# Side-chain substitutions in a minibinder against TsaE

The binder covered a surface near the N-terminus of the bacterial tRNA threonylcarbamoyladenosine biosynthesis protein TsaE, made up of a β-strand, a short loop and one face of the following helix.

Target sequence: MSRILNVISHSESETVGLAEKLAAFFKTGDVIVLTGDLGTGKTVFVRGLAKGMGHDEDLINSPSFTIINEYQGEKPLYHFDLYRMCDQHELYEIGWDEYLNRGGLIVVEWGEKAKNYLPSKYYQINFKLLNENEREIDISLESNE

Starting binder, 63 residues: NSNKFYKLSLTSTEDGKIKNKVNFFVLSDDKDIIEARREFAIDIMVAVYGAKDVKVKLKEVEQ

The predicted pose of the binder on its target:
Amino acid sequence: MSRILNVISHSESETVGLAEKLAAFFKTGDVIVLTGDLGTGKTVFVRGLAKGMGHDEDLINSPSFTIINEYQGEKPLYHFDLYRMCDQHELYEIGWDEYLNRGGLIVVEWGEKAKNYLPSKYYQINFKLLNENEREIDISLESNE
Amino acid sequence: NSNKFYKLSLTSTEDGKIKNKVNFFVLSDDKDIIEARREFAIDIMVAVYGAKDVKVKLKEVEQ
């Protein structure tokens, strides 16, 4: 595990702005796992990434019922939400391995549920509620080599 | 001699109090990479947090 970034966000606007800037940091083919409790800003962060990649952020919604939403474009975004996933076989059935090879940016909310399917290197972004208005956002690069 | 790890600590202040803090970590001895990360981190402080004064410290750290 390699530490990348640690910040405090004071609003949804700051979380969106941070993620928008980080979109240039992440490359196609990267996998980003978002961890943290409900309401800590994971989906807000995805909206910011989408904005920075040239997608319409207002179309970003959590795909908790469908497991994945695809956003096509010059830099594709594949947004997974595993909150409701009961069986990792569901990832196999929707073609998780194929998404890894499509060359887009993969973002997985509740990605700890897919630990056995994660690549050897991936980014982990942890969201921690500090108080009503503050979230700690911690980014690391995970490596299983 | 291959585990050098750097921390960029960025702070901004308002009325003498620290308002924003960003820590950016760099696993590289390459000066161009370190400078690119410094510029990126400053851009976050200015564009996202609206910082006017940004103080930057660079320090070698352990993982």

All structures and outcomes here were computed, and none was tested by experiment.

In the starting model, the binder's second strand paired with the target strand through backbone hydrogen bonds, from Asn23 to target Asn6 and from Phe25 to target Ile4. The binder's first helix lay against the target helix. Each design was made from, and compared with, the best one so far, called the template.

## 1. Gln63Phe

In the presence of Gln63Phe, predicted binding to the target was diminished. The binder's C-terminal glutamine had only grazed target Ser2, and with phenylalanine there the complex could not be modelled reliably. So slight a contact did not explain the loss. The starting binder remained the template.

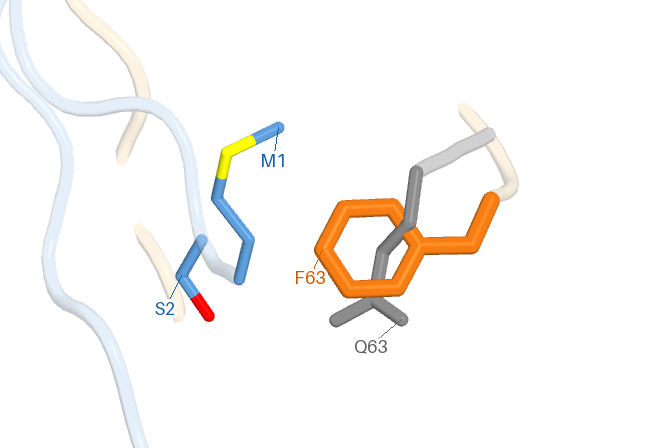
Gln63Phe near target Met1 and Ser2, with the old side chain in gray, the new one in orange and target residues in blue. Each close-up shows one of several predicted models, with close polar atoms joined by dashes; the text goes by what most predictions agree on, which may be fewer bonds.

## 2. Phe24Ile and Phe25Met

The variant combining Phe24Ile and Phe25Met was predicted to have far lower affinity. In the template's second strand, Phe24 rested on target Ile4 and Leu5, and Phe25 on target Arg3 and Ile4. With both rings gone, the binder had no dependable placement. The effects of the two substitutions could not be separated, and the pair was dropped.

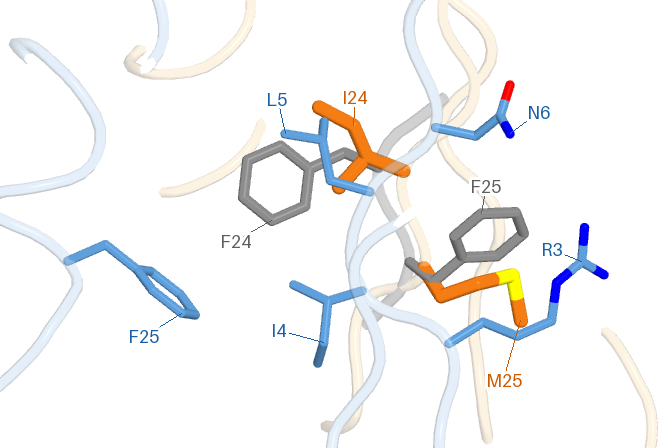
Phe24Ile and Phe25Met laid onto the template's pose, with target Arg3, Ile4, Leu5, Asn6 and the target's own Phe25.

## 3. Phe25Leu

With Phe25Leu, computed affinity was lowered relative to the template. The contacts with target Arg3 and Ile4 could not be followed, because the binding geometry became uncertain. Leucine is also hydrophobic, so this strand position may need the broad, flat face of an aromatic ring. Phenylalanine stayed.

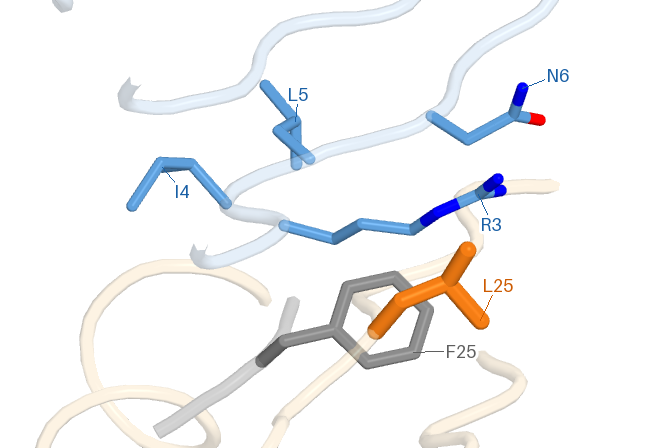
Phe25Leu beside target Arg3, Ile4, Leu5 and Asn6.

## 4. Tyr49Phe

With Tyr49Phe present, binding appeared enhanced in the model. The tyrosine, in the binder's first helix, had lain against target Glu14 and hydrogen-bonded to the backbone of target Ile8. Phenylalanine gave up that bond but packed against both Val7 and Glu14, while binder Val48 gained contact with target Leu18.

A buried hydroxyl must repay the cost of leaving water, and the plain ring may simply have settled better between the target's strand and helix. This design became the template.

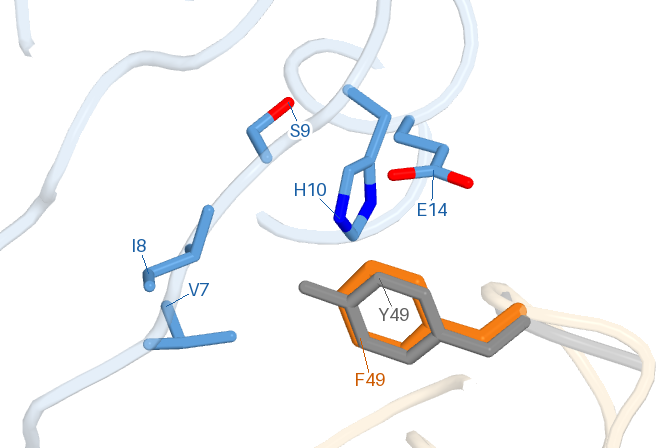
Tyr49Phe with target Val7, Ile8, Ser9, His10 and Glu14.

## 5. Val22Leu

Val22Leu was predicted to be a strongly affinity-enhancing substitution. At this position in the binder's second strand, both valine and leucine sat against target Val7. Elsewhere, binder Asp43 stopped packing against target Lys21 but kept its salt bridge. The longer leucine may have filled the space beside Val7 more completely, though the contacts did not account for so large a gain. Leu22 was carried forward with Phe49.

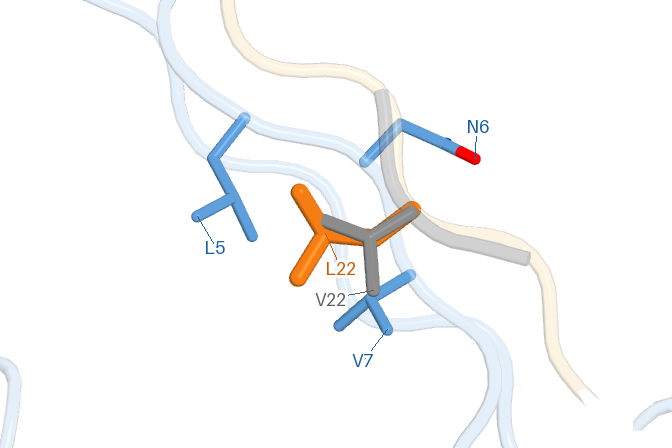
Val22Leu opposite target Leu5, Asn6 and Val7.

## 6. Phe25Tyr

Relative to the template, Phe25Tyr neither raised nor lowered the expected affinity appreciably. Tyrosine preserved the packing against target Arg3 and Ile4 and the backbone hydrogen bond to Ile4. Set beside the leucine result, this suggested that the ring mattered and the hydroxyl added little. The template kept phenylalanine.

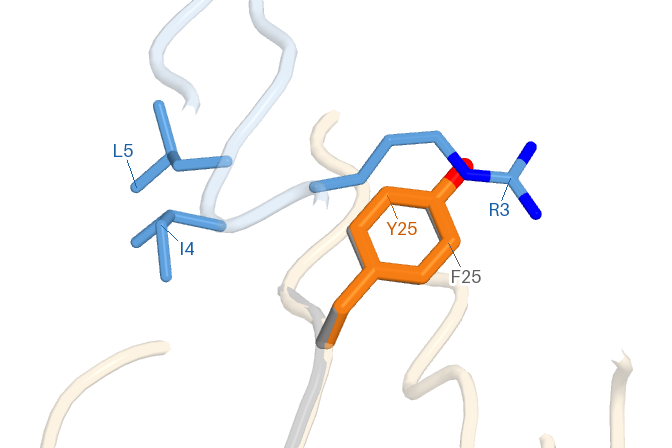
Phe25Tyr alongside target Arg3, Ile4 and Leu5.

## 7. Phe24Asp

In the presence of Phe24Asp, modelled binding was greatly diminished. Aspartate still touched target Leu5 but no longer reached Ile4, and binder Leu22 picked up a contact with Leu5. The likely cost was a carboxylate placed against hydrophobic side chains, where it would lose water without gaining a charged partner. The substitution was discarded.

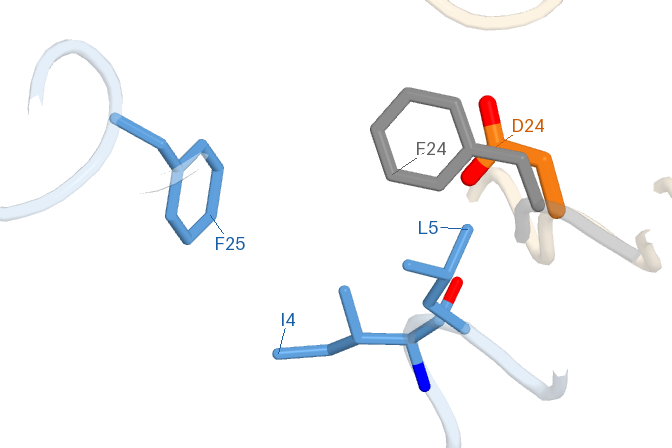
Phe24Asp with the target's Ile4, Leu5 and Phe25.

## 8. Phe24Ile and Val48Trp

Together, Phe24Ile and Val48Trp were computed to reduce affinity sharply. Binder Val48 had nestled against Glu14, Gly17 and Leu18 of the target helix, and the variant gave no trustworthy complex. Glycine lets a neighboring helix approach closely, so tryptophan may have been too bulky, although it was never tested alone. The template was unchanged.

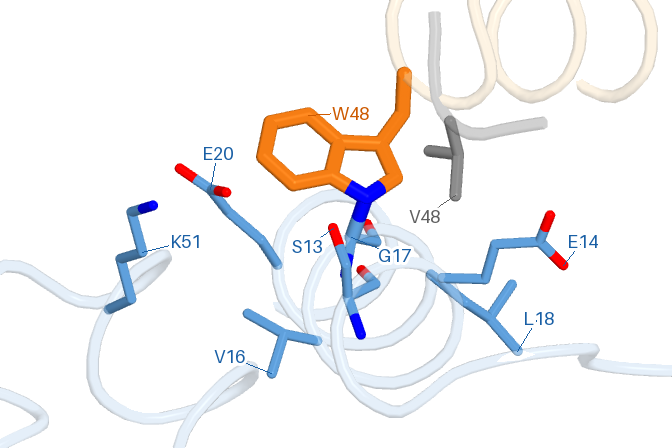
Val48Trp and nearby target residues, including Glu14, Gly17 and Leu18.

## 9. Asn20Glu

Asn20Glu left predicted affinity about level with the template. The asparagine, in the binder's second strand, had only brushed target His10. Glutamate brought a negative charge close to target Glu14, but any repulsion seemed minor, perhaps because water screened it at the rim of the interface. Asn20 was retained.

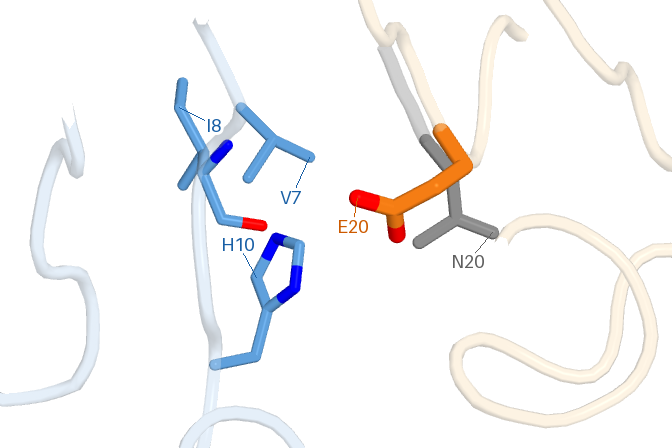
Asn20Glu near target Val7, Ile8 and His10.

## 10. Phe24Ile and Ala47Ser

With Phe24Ile and Ala47Ser both present, predicted binding was enhanced. Ile24 kept contact with target Leu5 but not Ile4, and binder Leu22 now reached Leu5 too. In the binder's helix, Ser47 only skimmed target Lys21, as alanine had.

The strand contacts matched those of Phe24Asp, which suggested that hydrophobic character at position 24 mattered more than reaching Ile4. The result also cast suspicion on Met25 and Trp48, the earlier partners of Ile24. Neither of the present substitutions was tested alone, so the gain belonged to the pair, and both entered the template.

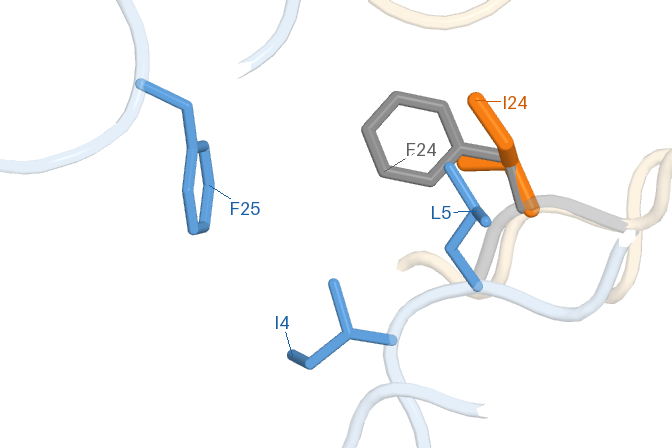
Phe24Ile with the target's Ile4, Leu5 and Phe25.

## 11. Lys21Tyr

The binder substitution Lys21Tyr was affinity-reducing in the prediction. This strand lysine had made glancing contact with target Asn6, Val7 and Ile8, and tyrosine touched only the last two, just as lightly. The ring gained no real packing, but these marginal contacts offered no clear cause for the decline. Lysine stayed.

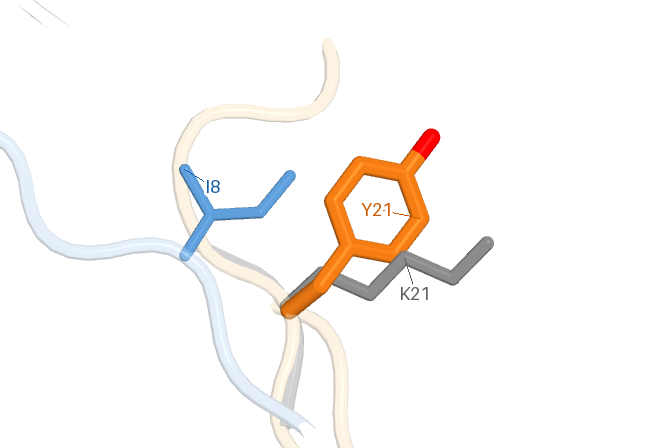
Binder Lys21Tyr beside target Ile8.

## 12. Gln63Thr

With Gln63Thr, expected affinity fell below that of the template. Glutamine's faint contact with target Ser2 disappeared, and threonine found no lasting partner. As with phenylalanine at this terminal position, the structure did little to explain the loss. The substitution was not kept.

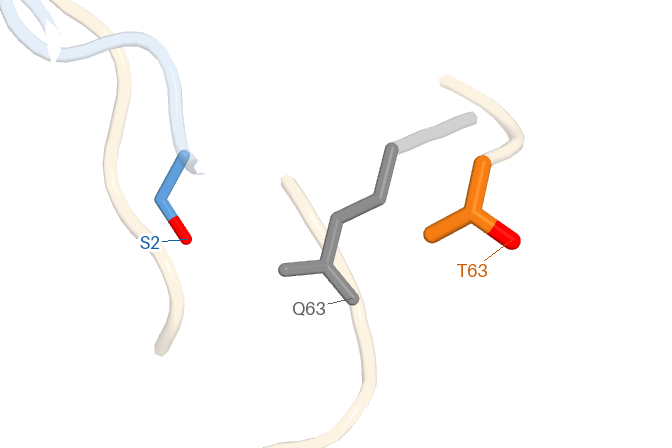
Gln63Thr near target Ser2.

## 13. Phe40Ile

In the presence of Phe40Ile, binding appeared weaker in the model. From the binder's first helix, Phe40 had stretched across to target Lys21 and Leu22, whereas isoleucine made no consistent contact with the target. The shorter, β-branched side chain probably could not span the gap. Phe40 remained.

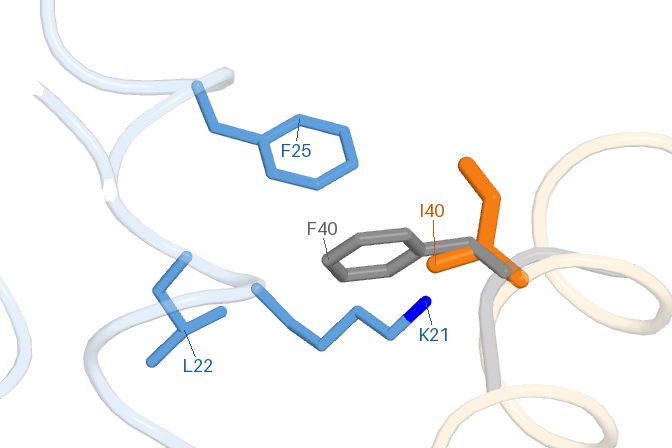
Phe40Ile facing the target's Lys21, Leu22 and Phe25.

## 14. Asp43Trp

Asp43Trp was computed to be a strongly affinity-reducing substitution. Tryptophan at this helix position lay against target Lys21, but the salt bridge to that lysine was gone. Binder Phe40 also lost contact with target Lys21, and binder Ile44 with target Leu18. The large indole seemed both to remove a charge pair and to disturb its neighbors' packing. Aspartate was kept.

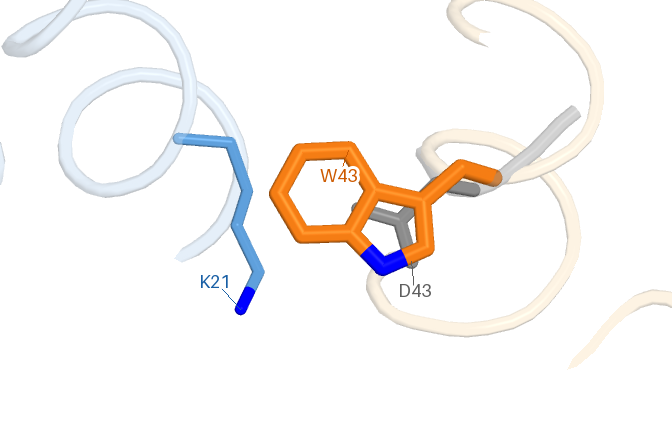
Asp43Trp against target Lys21.

## 15. Phe25Gln

Relative to the template, Phe25Gln lowered predicted affinity by a wide margin. Glutamine held the backbone hydrogen bond to target Ile4 and the contact with Arg3, but lost the packing against Ile4, and binder Leu22 no longer reached target Leu5. Strand pairing alone was apparently not enough, and a flexible polar side chain seemed a poor stand-in for the ring. The template stood.

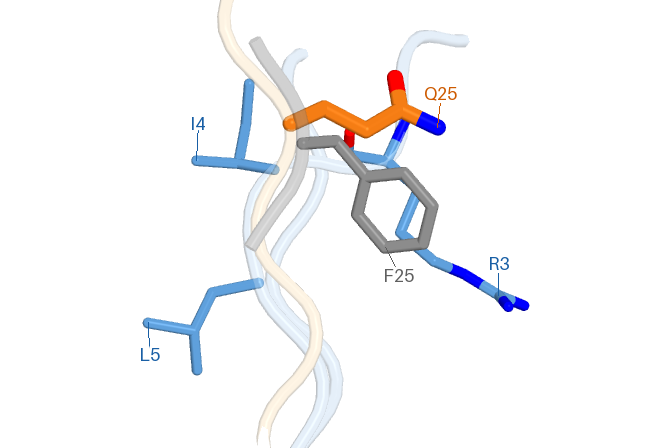
Phe25Gln alongside target Arg3, Ile4 and Leu5.

## 16. Phe49Asn and Gln63Arg

With Phe49Asn and Gln63Arg together, modelled binding was greatly diminished. Asn49 hydrogen-bonded to target Glu14 in place of the ring's packing against Val7 and Glu14. Arg63 lightly touched target Arg3 instead of Ser2, and the backbone of binder Glu62 gained a hydrogen bond to Arg3. Meanwhile, binder Leu22 lost contact with target Leu5, and binder Val48 with target Lys21.

The new polar bonds probably did not repay the lost hydrophobic packing, though neither substitution could be blamed individually. Both were dropped.

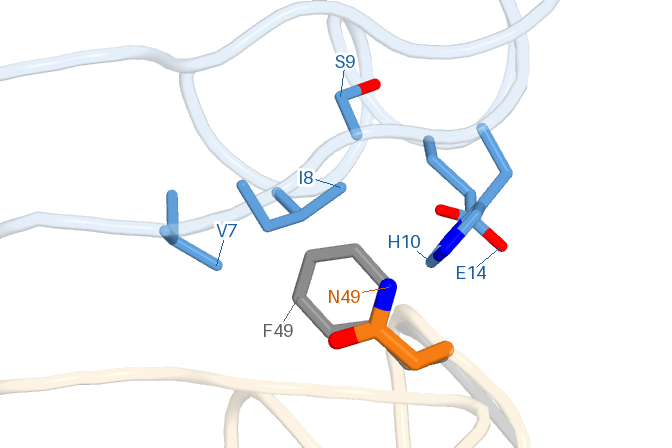
Phe49Asn with target Val7, Ile8, Ser9, His10 and Glu14.

## The final template

Design 10 was the best overall, carrying Val22Leu, Phe24Ile, Ala47Ser and Tyr49Phe. Its interface was modelled with confidence, and it was predicted to bind far better than the starting binder.

Final sequence: NSNKFYKLSLTSTEDGKIKNKLNIFVLSDDKDIIEARREFAIDIMVSVFGAKDVKVKLKEVEQ

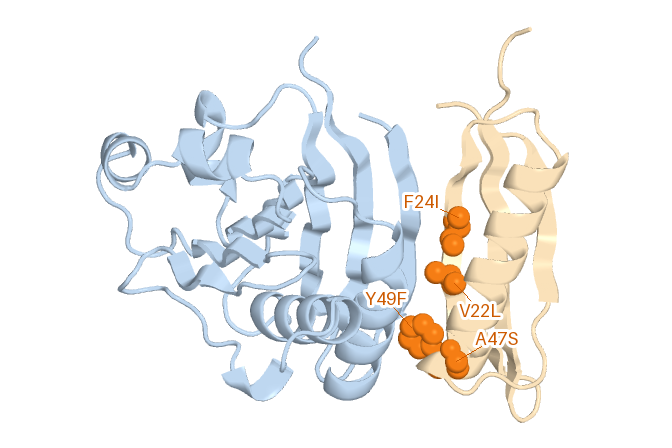
The final complex, with the target in pale blue, the binder in pale orange and the side chains that differ from the start as orange spheres.

## What this target wants from a binder

The predictions favored a binder strand that paired through residues 23 and 25 with target Asn6 and Ile4, and covered the target strand with hydrophobic side chains. Leucine did much better than valine at binder position 22, over target Leu5 and Val7. Position 24 suited a nonpolar residue, either phenylalanine or, in company with Ser47, isoleucine. Position 25 favored an aromatic ring, phenylalanine or tyrosine, against target Arg3 and Ile4.

Along the binder's helix, the favored arrangement had Phe40 reaching target Lys21 and Leu22, Asp43 forming a salt bridge with that lysine, and Phe49 against target Val7 and Glu14. Between them, the aliphatic Ile44, which was never varied, and the compact Val48 covered the target helix around Gly17 and Leu18.

The predictions disfavored a negative charge at binder position 24, loss of the ring at 25 or 40, and a bulky replacement for the salt bridge at 43. Tryptophan at 48 and asparagine at 49 were also suspect, on the evidence of paired substitutions only. At the peripheral positions 20, 21 and 63, nothing tried improved predicted binding over the original residues.